Side-chain swaps in a minibinder against GreA

The target is the bacterial transcription elongation factor GreA.

Target sequence: MSMLDKSNMQEEKFYLTKEGQRSLQEEYKKLLALRREKLQEEAPSAIHSEELEAEFVAFKENKELLEQRVEDLEYILKNAILIKKPSKGEKDKIGLGSVVRLTSLGKEGDYQIVGTVEANPDSGKISNESPIGRALLGKKPGDEVRVPPNQVYKIIKVNY

Starting binder sequence: RRRRRRLRRLRRRLYDALQEHGPEFWPEFLQLLPPPDDPRVSEFYFRHVLRIFARIARRLRRR

Computed backbone of the complex, before any changes:
């Protein structure tokens, strides 16, 4: 972080579930182990320049992606804020961390509202900043939400 | 500035990945994540989405 980053003093904060923070910490540890393993790899001996360049490009591309993810995880974990449970009066409303049962066109599914860096469509984790996440926040069971262009969801159940 | 250029490159990579894979995947996927042109979106978001999308795209290719 450069000296000019203090003039842009609003560092990004990342809301994480307890499970999400643990998962990112585990990923971080695995990536550090992988980085250590890759650092033990020697540059291939040059047989001819074309072969050496191809091998270095492949190795560099993998290394750069790994280093970028390590840096991202360090920043995310440094700036993580654990999602708080709602007060008793707010447990029936969709908020960060809630698991929501939705139905649309006869399909039911459970989705968890999470911060963007934890979002994963494969696992039903919806970003609170996505169109559907924004439409759901603050809603209760029985409500319907319309998400452009033509999706309508009915809220069946909210759990924390 | 440089941040905007990085975001444009990341957005282009996401768009290319979306074009490479089938349309049955995109409507549901895009609704679960912030729009790529949302001014609140950071480059951390784009890298996260690209990672998820690459994983999903690899699974789709194997099927």
């Amino acid at each position: 972080m450069s000296m000019l980053d203090k003039s842009n003093m609003q560092e990004e904060k990342f809301y994480l579930t307890k499970e999400g923070q643990r998962s990112l910490q585990e990923e971080y540890k695995k990536l550090l182990a992988l980085r250590r393993e890759k650092l033990q790899e020697e540059a291939p001996s040059a047989i001819h320049s074309e072969e050496l360049e191809a091998e270095f490009v492949a190795f560099k591309e993998n290394k750069e992606l790994l280093e970028q993810r390590v840096e991202d995880l360090e920043y995310i974990l440094k700036n993580a804020i654990l999602i708080k449970k709602p007060s008793k009066g707010e447990k029936d409303k969709i908020g960060l961390g809630s698991v929501v049962r939705l139905t649309s066109l006869g399909k039911e599914g459970d989705y968890q509202i999470v911060g963007t860096v934890e979002a994963n469509p494969d696992s039903g984790k919806i970003s609170n900043e996505s169109p559907i996440g924004r439409a759901l926040l603050g809603k209760k069971p029985g409500d319907e939400v319309r998400v452009p262009p033509n999706q309508v969801y009915k809220i069946i159940k909210v759990n924390y | 500035r440089r941040r905007r250029r990085r975001l444009r490159r990341l957005r282009r990579r996401l768009y290319d990945a979306l074009q490479e894979h089938g349309p049955e995947f995109w409507p549901e996927f895009l609704q679960l994540l912030p729009p790529p042109d949302d001014p609140r979106v950071s480059e951390f978001y784009f890298r996260h989405v690209l990672r998820i999308f690459a994983r999903i795209a690899r699974r789709l290719r194997r099927r």

Every structure and binding outcome here is computed rather than measured.

Q: Would you expect R3E, H48A and I56Y to help this binder engage the target?

A: No, they are predicted to hinder it. The swaps reverse a charge in helix 1 and change side-chain sizes in helix 3. Neither this candidate nor the start can be placed reliably on GreA, so contacts offer no explanation. The start remains the working design.

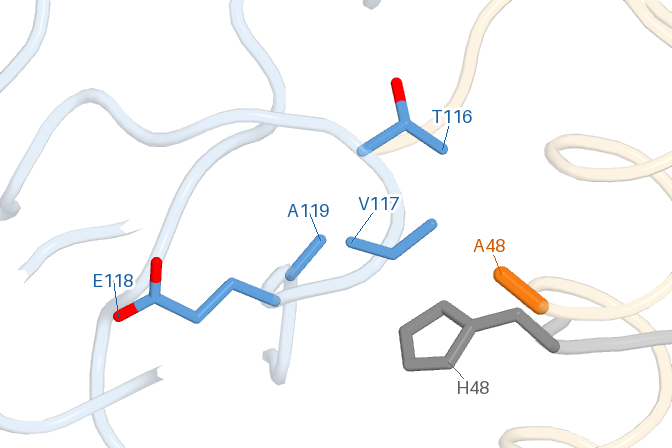
H48A near target Val117 and Ala119, with the old side chain gray, the new one orange and target residues blue. These views use one predicted model apiece and draw its polar contacts as dashes; only those that persist from model to model count as bonds in the text.

Q: Is the interaction likely to be reinforced by Q31Y and R47G?

A: No, it is expected to suffer. Helix 2 gains an aromatic ring and helix 3 loses a positive charge. Glycine may destabilize that helix, but the binding geometry is still uncertain.

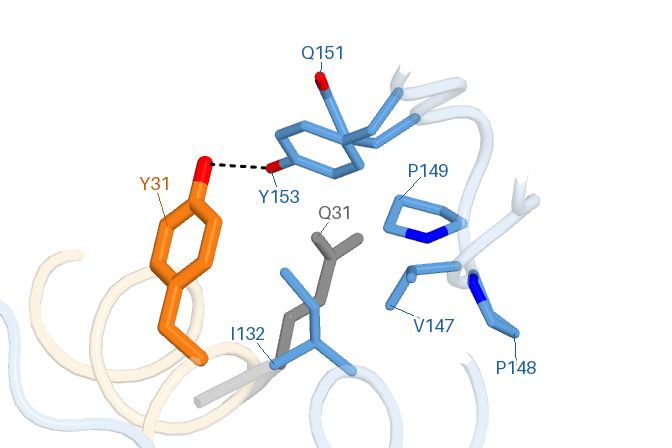
Q31Y near target Ile132, Val147 and Tyr153.

Q: Would S42A, R47K and R59K tighten or loosen the grip?

A: Loosen it, by prediction. A binder loop loses a hydroxyl, while the helix 3 lysines keep arginine's charge with less capacity for hydrogen bonding. With no dependable placement, the cause stays open.

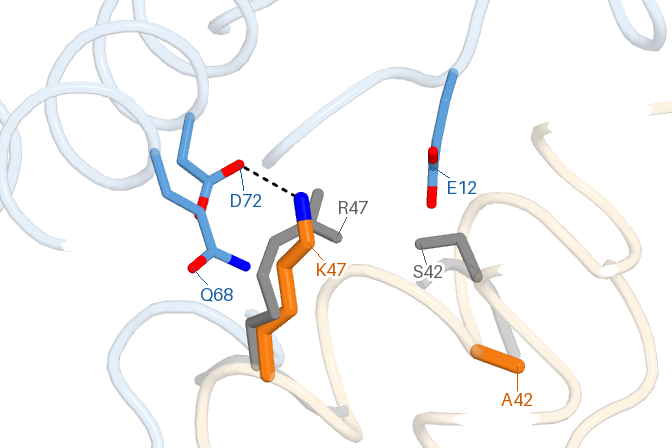
R47K and S42A near target Glu12, Gln68 and Asp72.

Q: Is the F44P candidate better than, worse than or the same as the working design?

A: Worse, as modelled. Proline removes an aromatic ring and a backbone hydrogen-bond donor early in helix 3, though there is no trustworthy interface in which to judge either loss.

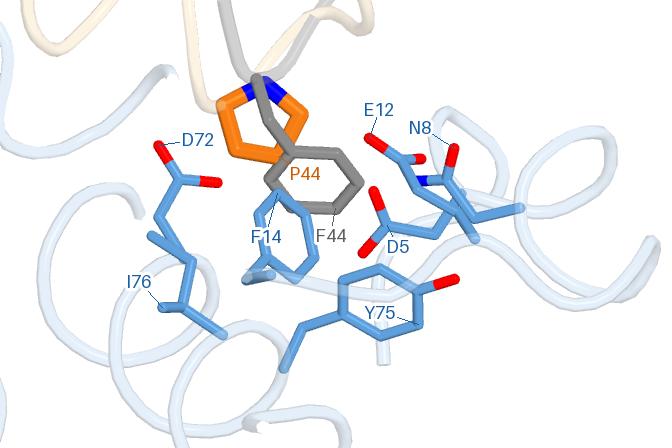
F44P near target Phe14, Tyr75 and Ile76.

Q: Should R6E and R59Y go into affinity maturation?

A: No, they seem to undermine predicted binding. Helices 1 and 3 each give up an arginine, making the binder less positive. It still has no clear site, so no contact can be blamed.

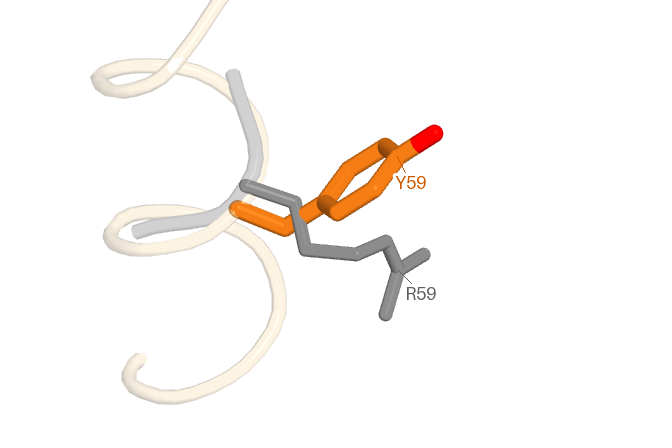
R59Y, with the old binder laid onto the new pose and no target residue close enough to draw.

Q: Is a candidate with L33I, P35M and R40W a tighter or a looser binder?

A: Looser, the prediction says. All three swaps alter the loop between helices 2 and 3, but how that loop meets GreA remains unresolved.

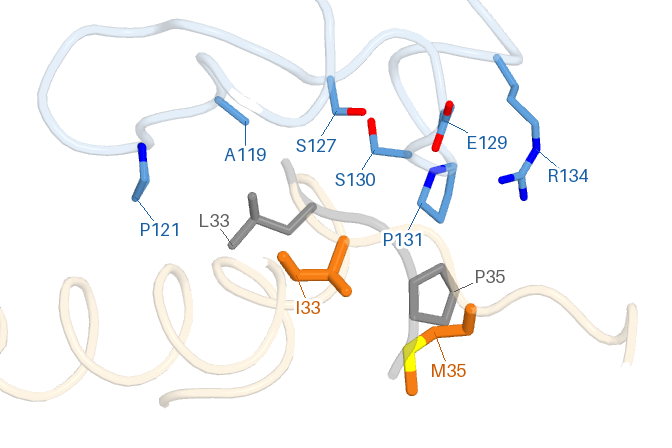
L33I and P35M near target Pro121, Glu129 and Ser130.

Q: Would you expect Q31L, L32M and L33F to help engagement?

A: Yes, predicted binding improves greatly, and this becomes the working design. The end of helix 2 and the adjoining loop now settle on a definite site. Binder Leu31 rests against target Ile132 and Val147, and its backbone hydrogen-bonds to target Ser130. Binder Met32 touches target Pro121 and Ile126 and makes a backbone-to-backbone hydrogen bond with target Ser127, while binder Phe33 covers target Ala119 and Pro121.

A run of nonpolar side chains plausibly suits this hydrophobic patch, although no single swap can take the credit.

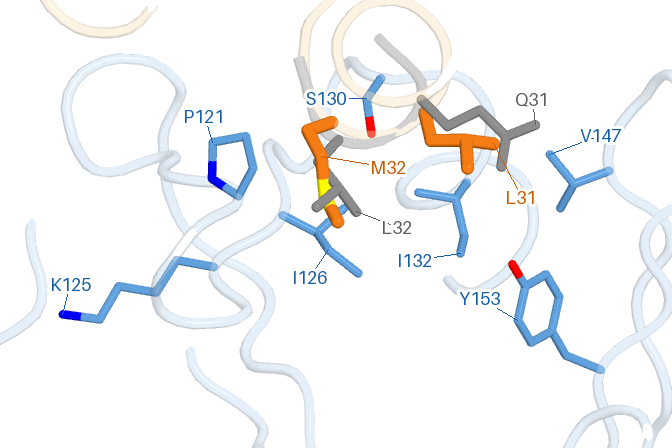
Q31L and L32M near target Pro121, Ile126 and Ile132.

Q: Is M32F likely to reinforce the interaction?

A: Yes, the computed gain is large, and the swap is carried forward. Binder Phe32 keeps methionine's contacts and also reaches target Tyr111, Gly124 and Lys125. Nearby, binder Leu30, Leu31 and Pro34 gain contacts with target Pro131, Ile126 and Ser130, respectively.

The broad, rigid ring probably fills the site better and seats the whole segment. The gain comes despite a lost salt bridge between binder Arg59 and target Asp122.

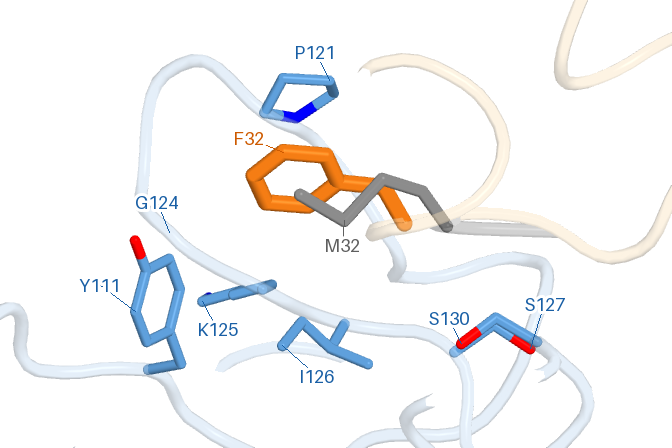
M32F near target Tyr111, Pro121 and Ile126.

Q: Would F44P and Y45D tighten or loosen the grip?

A: They are predicted to loosen it. In helix 3, binder Phe44 lies against target Phe14, Asp72, Tyr75 and Ile76, and proline no longer reaches Tyr75. Binder Asp45 keeps tyrosine's contact with target Thr116 but brings a negative charge near target Glu129. Lost packing and repulsion could both contribute.

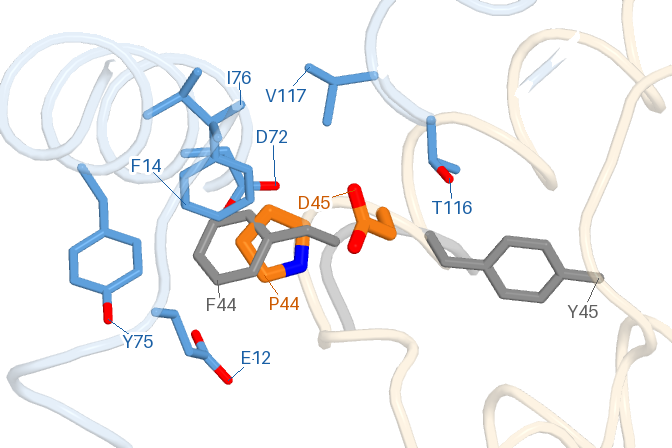
F44P and Y45D near target Phe14, Tyr75 and Thr116.

Q: Do V49I and R55E leave binding better, worse or the same?

A: Worse, by computation. Binder position 49, in helix 3, makes no lasting target contact with either side chain. Binder Arg55 grazes target Glu55 and Asp122, and glutamate loses that touch, perhaps because an acid is poorly suited to acidic neighbours.

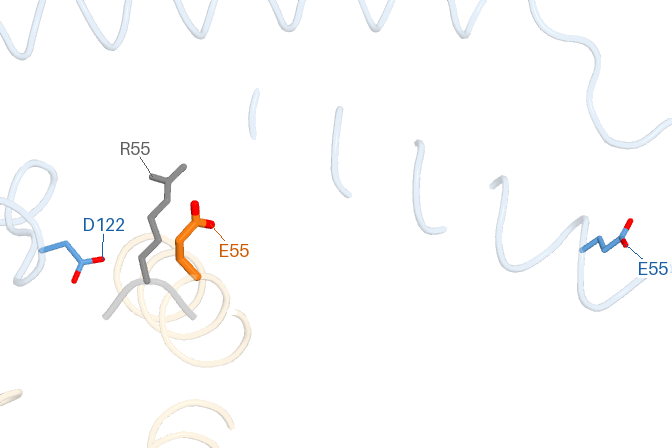
Binder swap R55E near target Glu55 and Asp122.

Q: Should F44Y and I56L go into affinity maturation?

A: They are optional, since predicted binding is about the same, and the working design stays as it is. Binder Tyr44 meets the same target residues as phenylalanine, suggesting room for a hydroxyl. Further along helix 3, Ile56 rested on target Pro121, whereas leucine only brushes target Asp122. New salt bridges elsewhere may offset that loss.

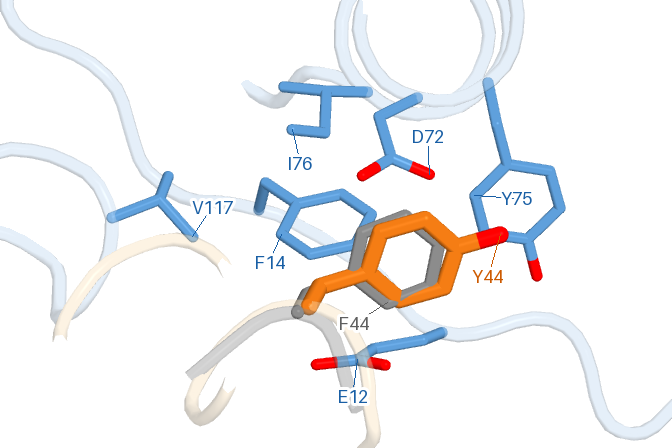
F44Y near target Phe14, Asp72, Tyr75 and Ile76.

Q: Relative to the working design, is the H48L candidate tighter or looser?

A: Far looser, as predicted. Binder His48, in helix 3, lies against target Val117 and hydrogen-bonds to the target backbone at Val117 and Ala119. With leucine, the binder no longer has a well-defined position. Leucine's side chain cannot make those bonds, which suggests that they help anchor the complex.

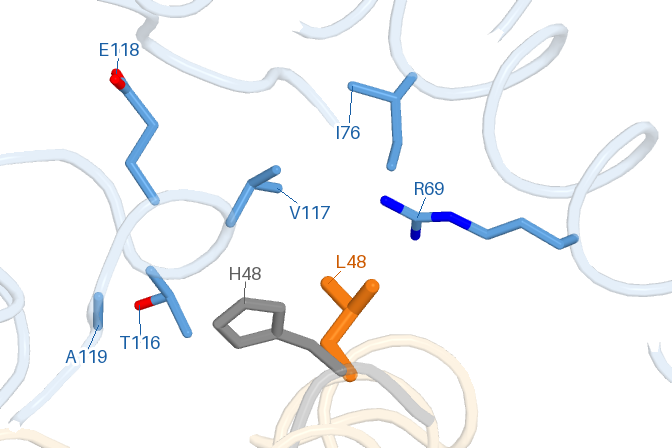
H48L near target Val117, Glu118 and Ala119.

Q: Would you expect F32L and H48M to help the binder engage GreA?

A: No, modelled engagement falls sharply, and the placement becomes unreliable. Binder position 32 loses the ring that reached target Tyr111, and position 48 loses its means of bonding to the target backbone. Either could be costly, and this candidate cannot separate them.

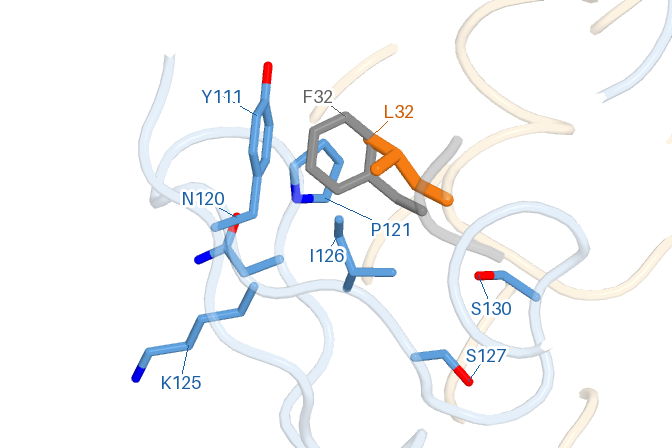
F32L near target Tyr111, Pro121 and Ile126.

Q: Is the interaction likely to be reinforced by E28K and I52R?

A: Yes, it is predicted to strengthen, and both swaps join the working design. Direct contacts do not explain why. Binder position 28, in helix 2, has no persistent target partner before or after, and Arg52, in helix 3, gives up isoleucine's faint contact with target Ala119 and Asn120.

Elsewhere, binder Arg55 settles against target Asp122, and binder Arg59 regains its salt bridge to that residue. Extra positive charge may suit this acidic area, but the same bridge also returned in candidates that did not improve.

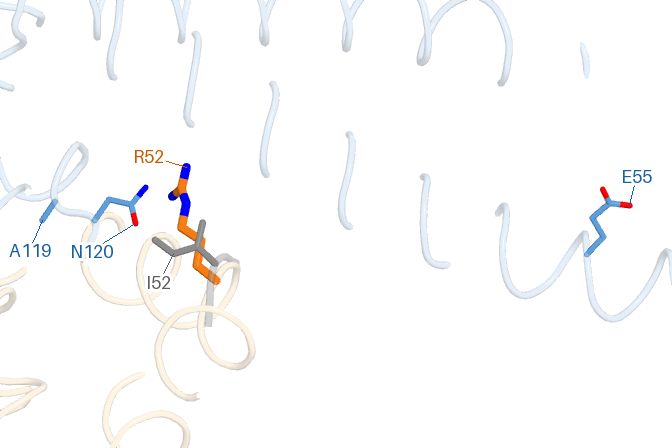
I52R near target Glu55, Ala119 and Asn120.

Q: Would F32M and L60V tighten or loosen the grip?

A: The predicted grip loosens greatly, leaving no dependable binding geometry. Methionine undoes the earlier gain at binder position 32, and valine shortens a helix 3 side chain that touched target Pro121. Met32 supported a defined complex before, so L60V may share the blame.

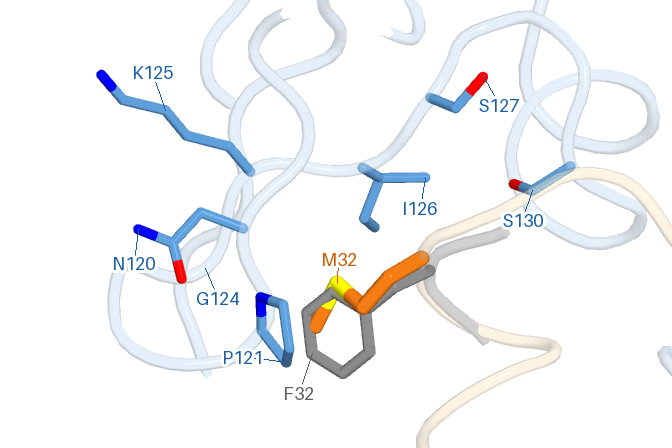
F32M near target Pro121, Lys125 and Ile126.

Q: Is a candidate with S42T, H48A and R61A better, worse or the same?

A: Worse, according to the prediction. In the binder's loop, Thr42 keeps serine's hydrogen bond to target Glu12, while position 61, in helix 3, has no stable contact either way. Binder Ala48 loses histidine's bonds to target Val117 and Ala119, making it the likeliest cause.

The binder stays in place, unlike with Leu48. Perhaps a small side chain is easier to accommodate, or a new hydrogen bond from binder Arg52 to the backbone of target Ala119 partly compensates.

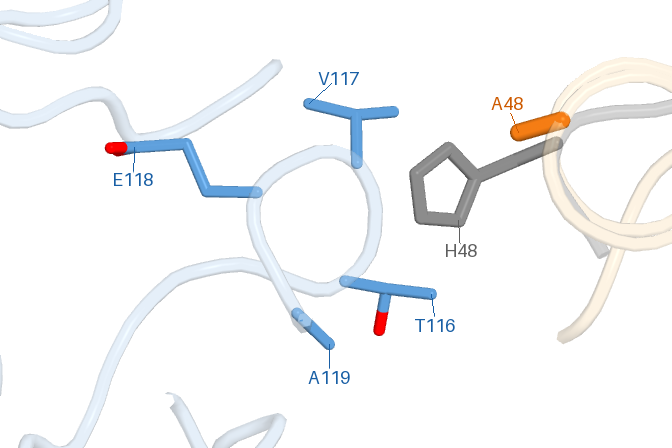
H48A near target Thr116, Val117 and Ala119.

Q: Should F32M, F44E and Y45E go into affinity maturation?

A: No, they are expected to weaken binding severely. Binder Met32 loses phenylalanine's contacts with target Gly124 and Lys125. Binder Glu44 and Glu45 retain the contacts of the rings they replace but sit near target Asp72 and Glu129, respectively. Like-charge repulsion probably adds to the poorer fit at position 32.

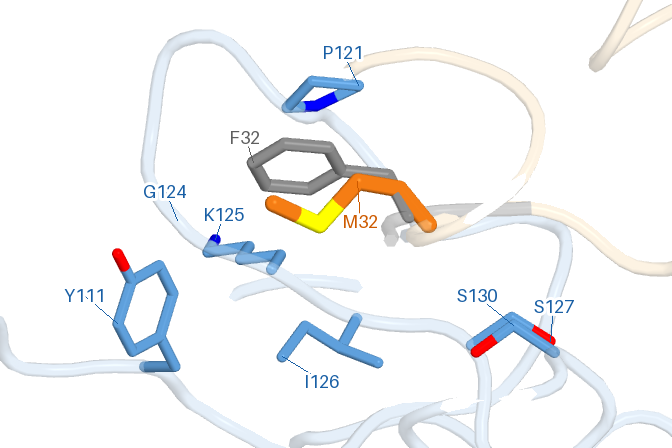
F32M near target Tyr111, Gly124 and Lys125.

The best design overall carries E28K, Q31L, L32F, L33F and I52R, and is predicted to bind far better than the start.

Final binder sequence: RRRRRRLRRLRRRLYDALQEHGPEFWPKFLLFFPPPDDPRVSEFYFRHVLRRFARIARRLRRR

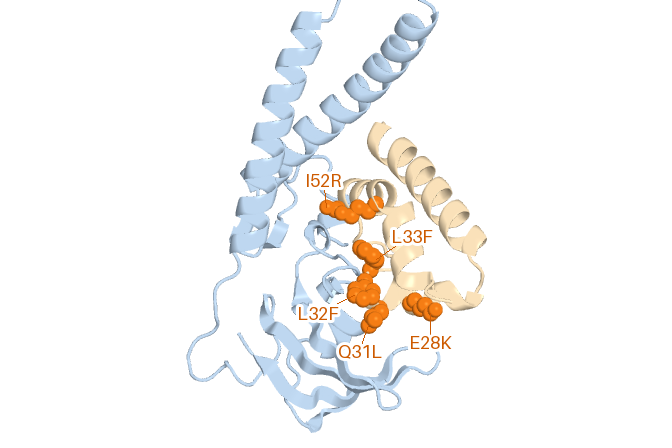
The final complex, with the target pale blue, the binder pale orange and side chains that differ from the start as orange spheres.

The predictions favor a hydrophobic stretch at binder positions 31 to 33, covering the target around Pro121, Ile126 and Ile132. Phenylalanine at 32 has the clearest support there. In helix 3, they favor histidine at 48 to bond with the target backbone, and an aromatic ring at 44 against target Phe14, Tyr75 and Ile76.

On weaker evidence, they favor keeping binder Tyr45 and Leu60, pairing Lys28 with Arg52, and presenting arginines at 47, 55 and 59 to target Asp72 and Asp122. They argue against nonpolar replacements at 48, nonaromatic ones at 32 and proline at 44. Acids at 44, 45 or 55, tested only alongside other swaps, also look best avoided, since each faces negative charge on GreA.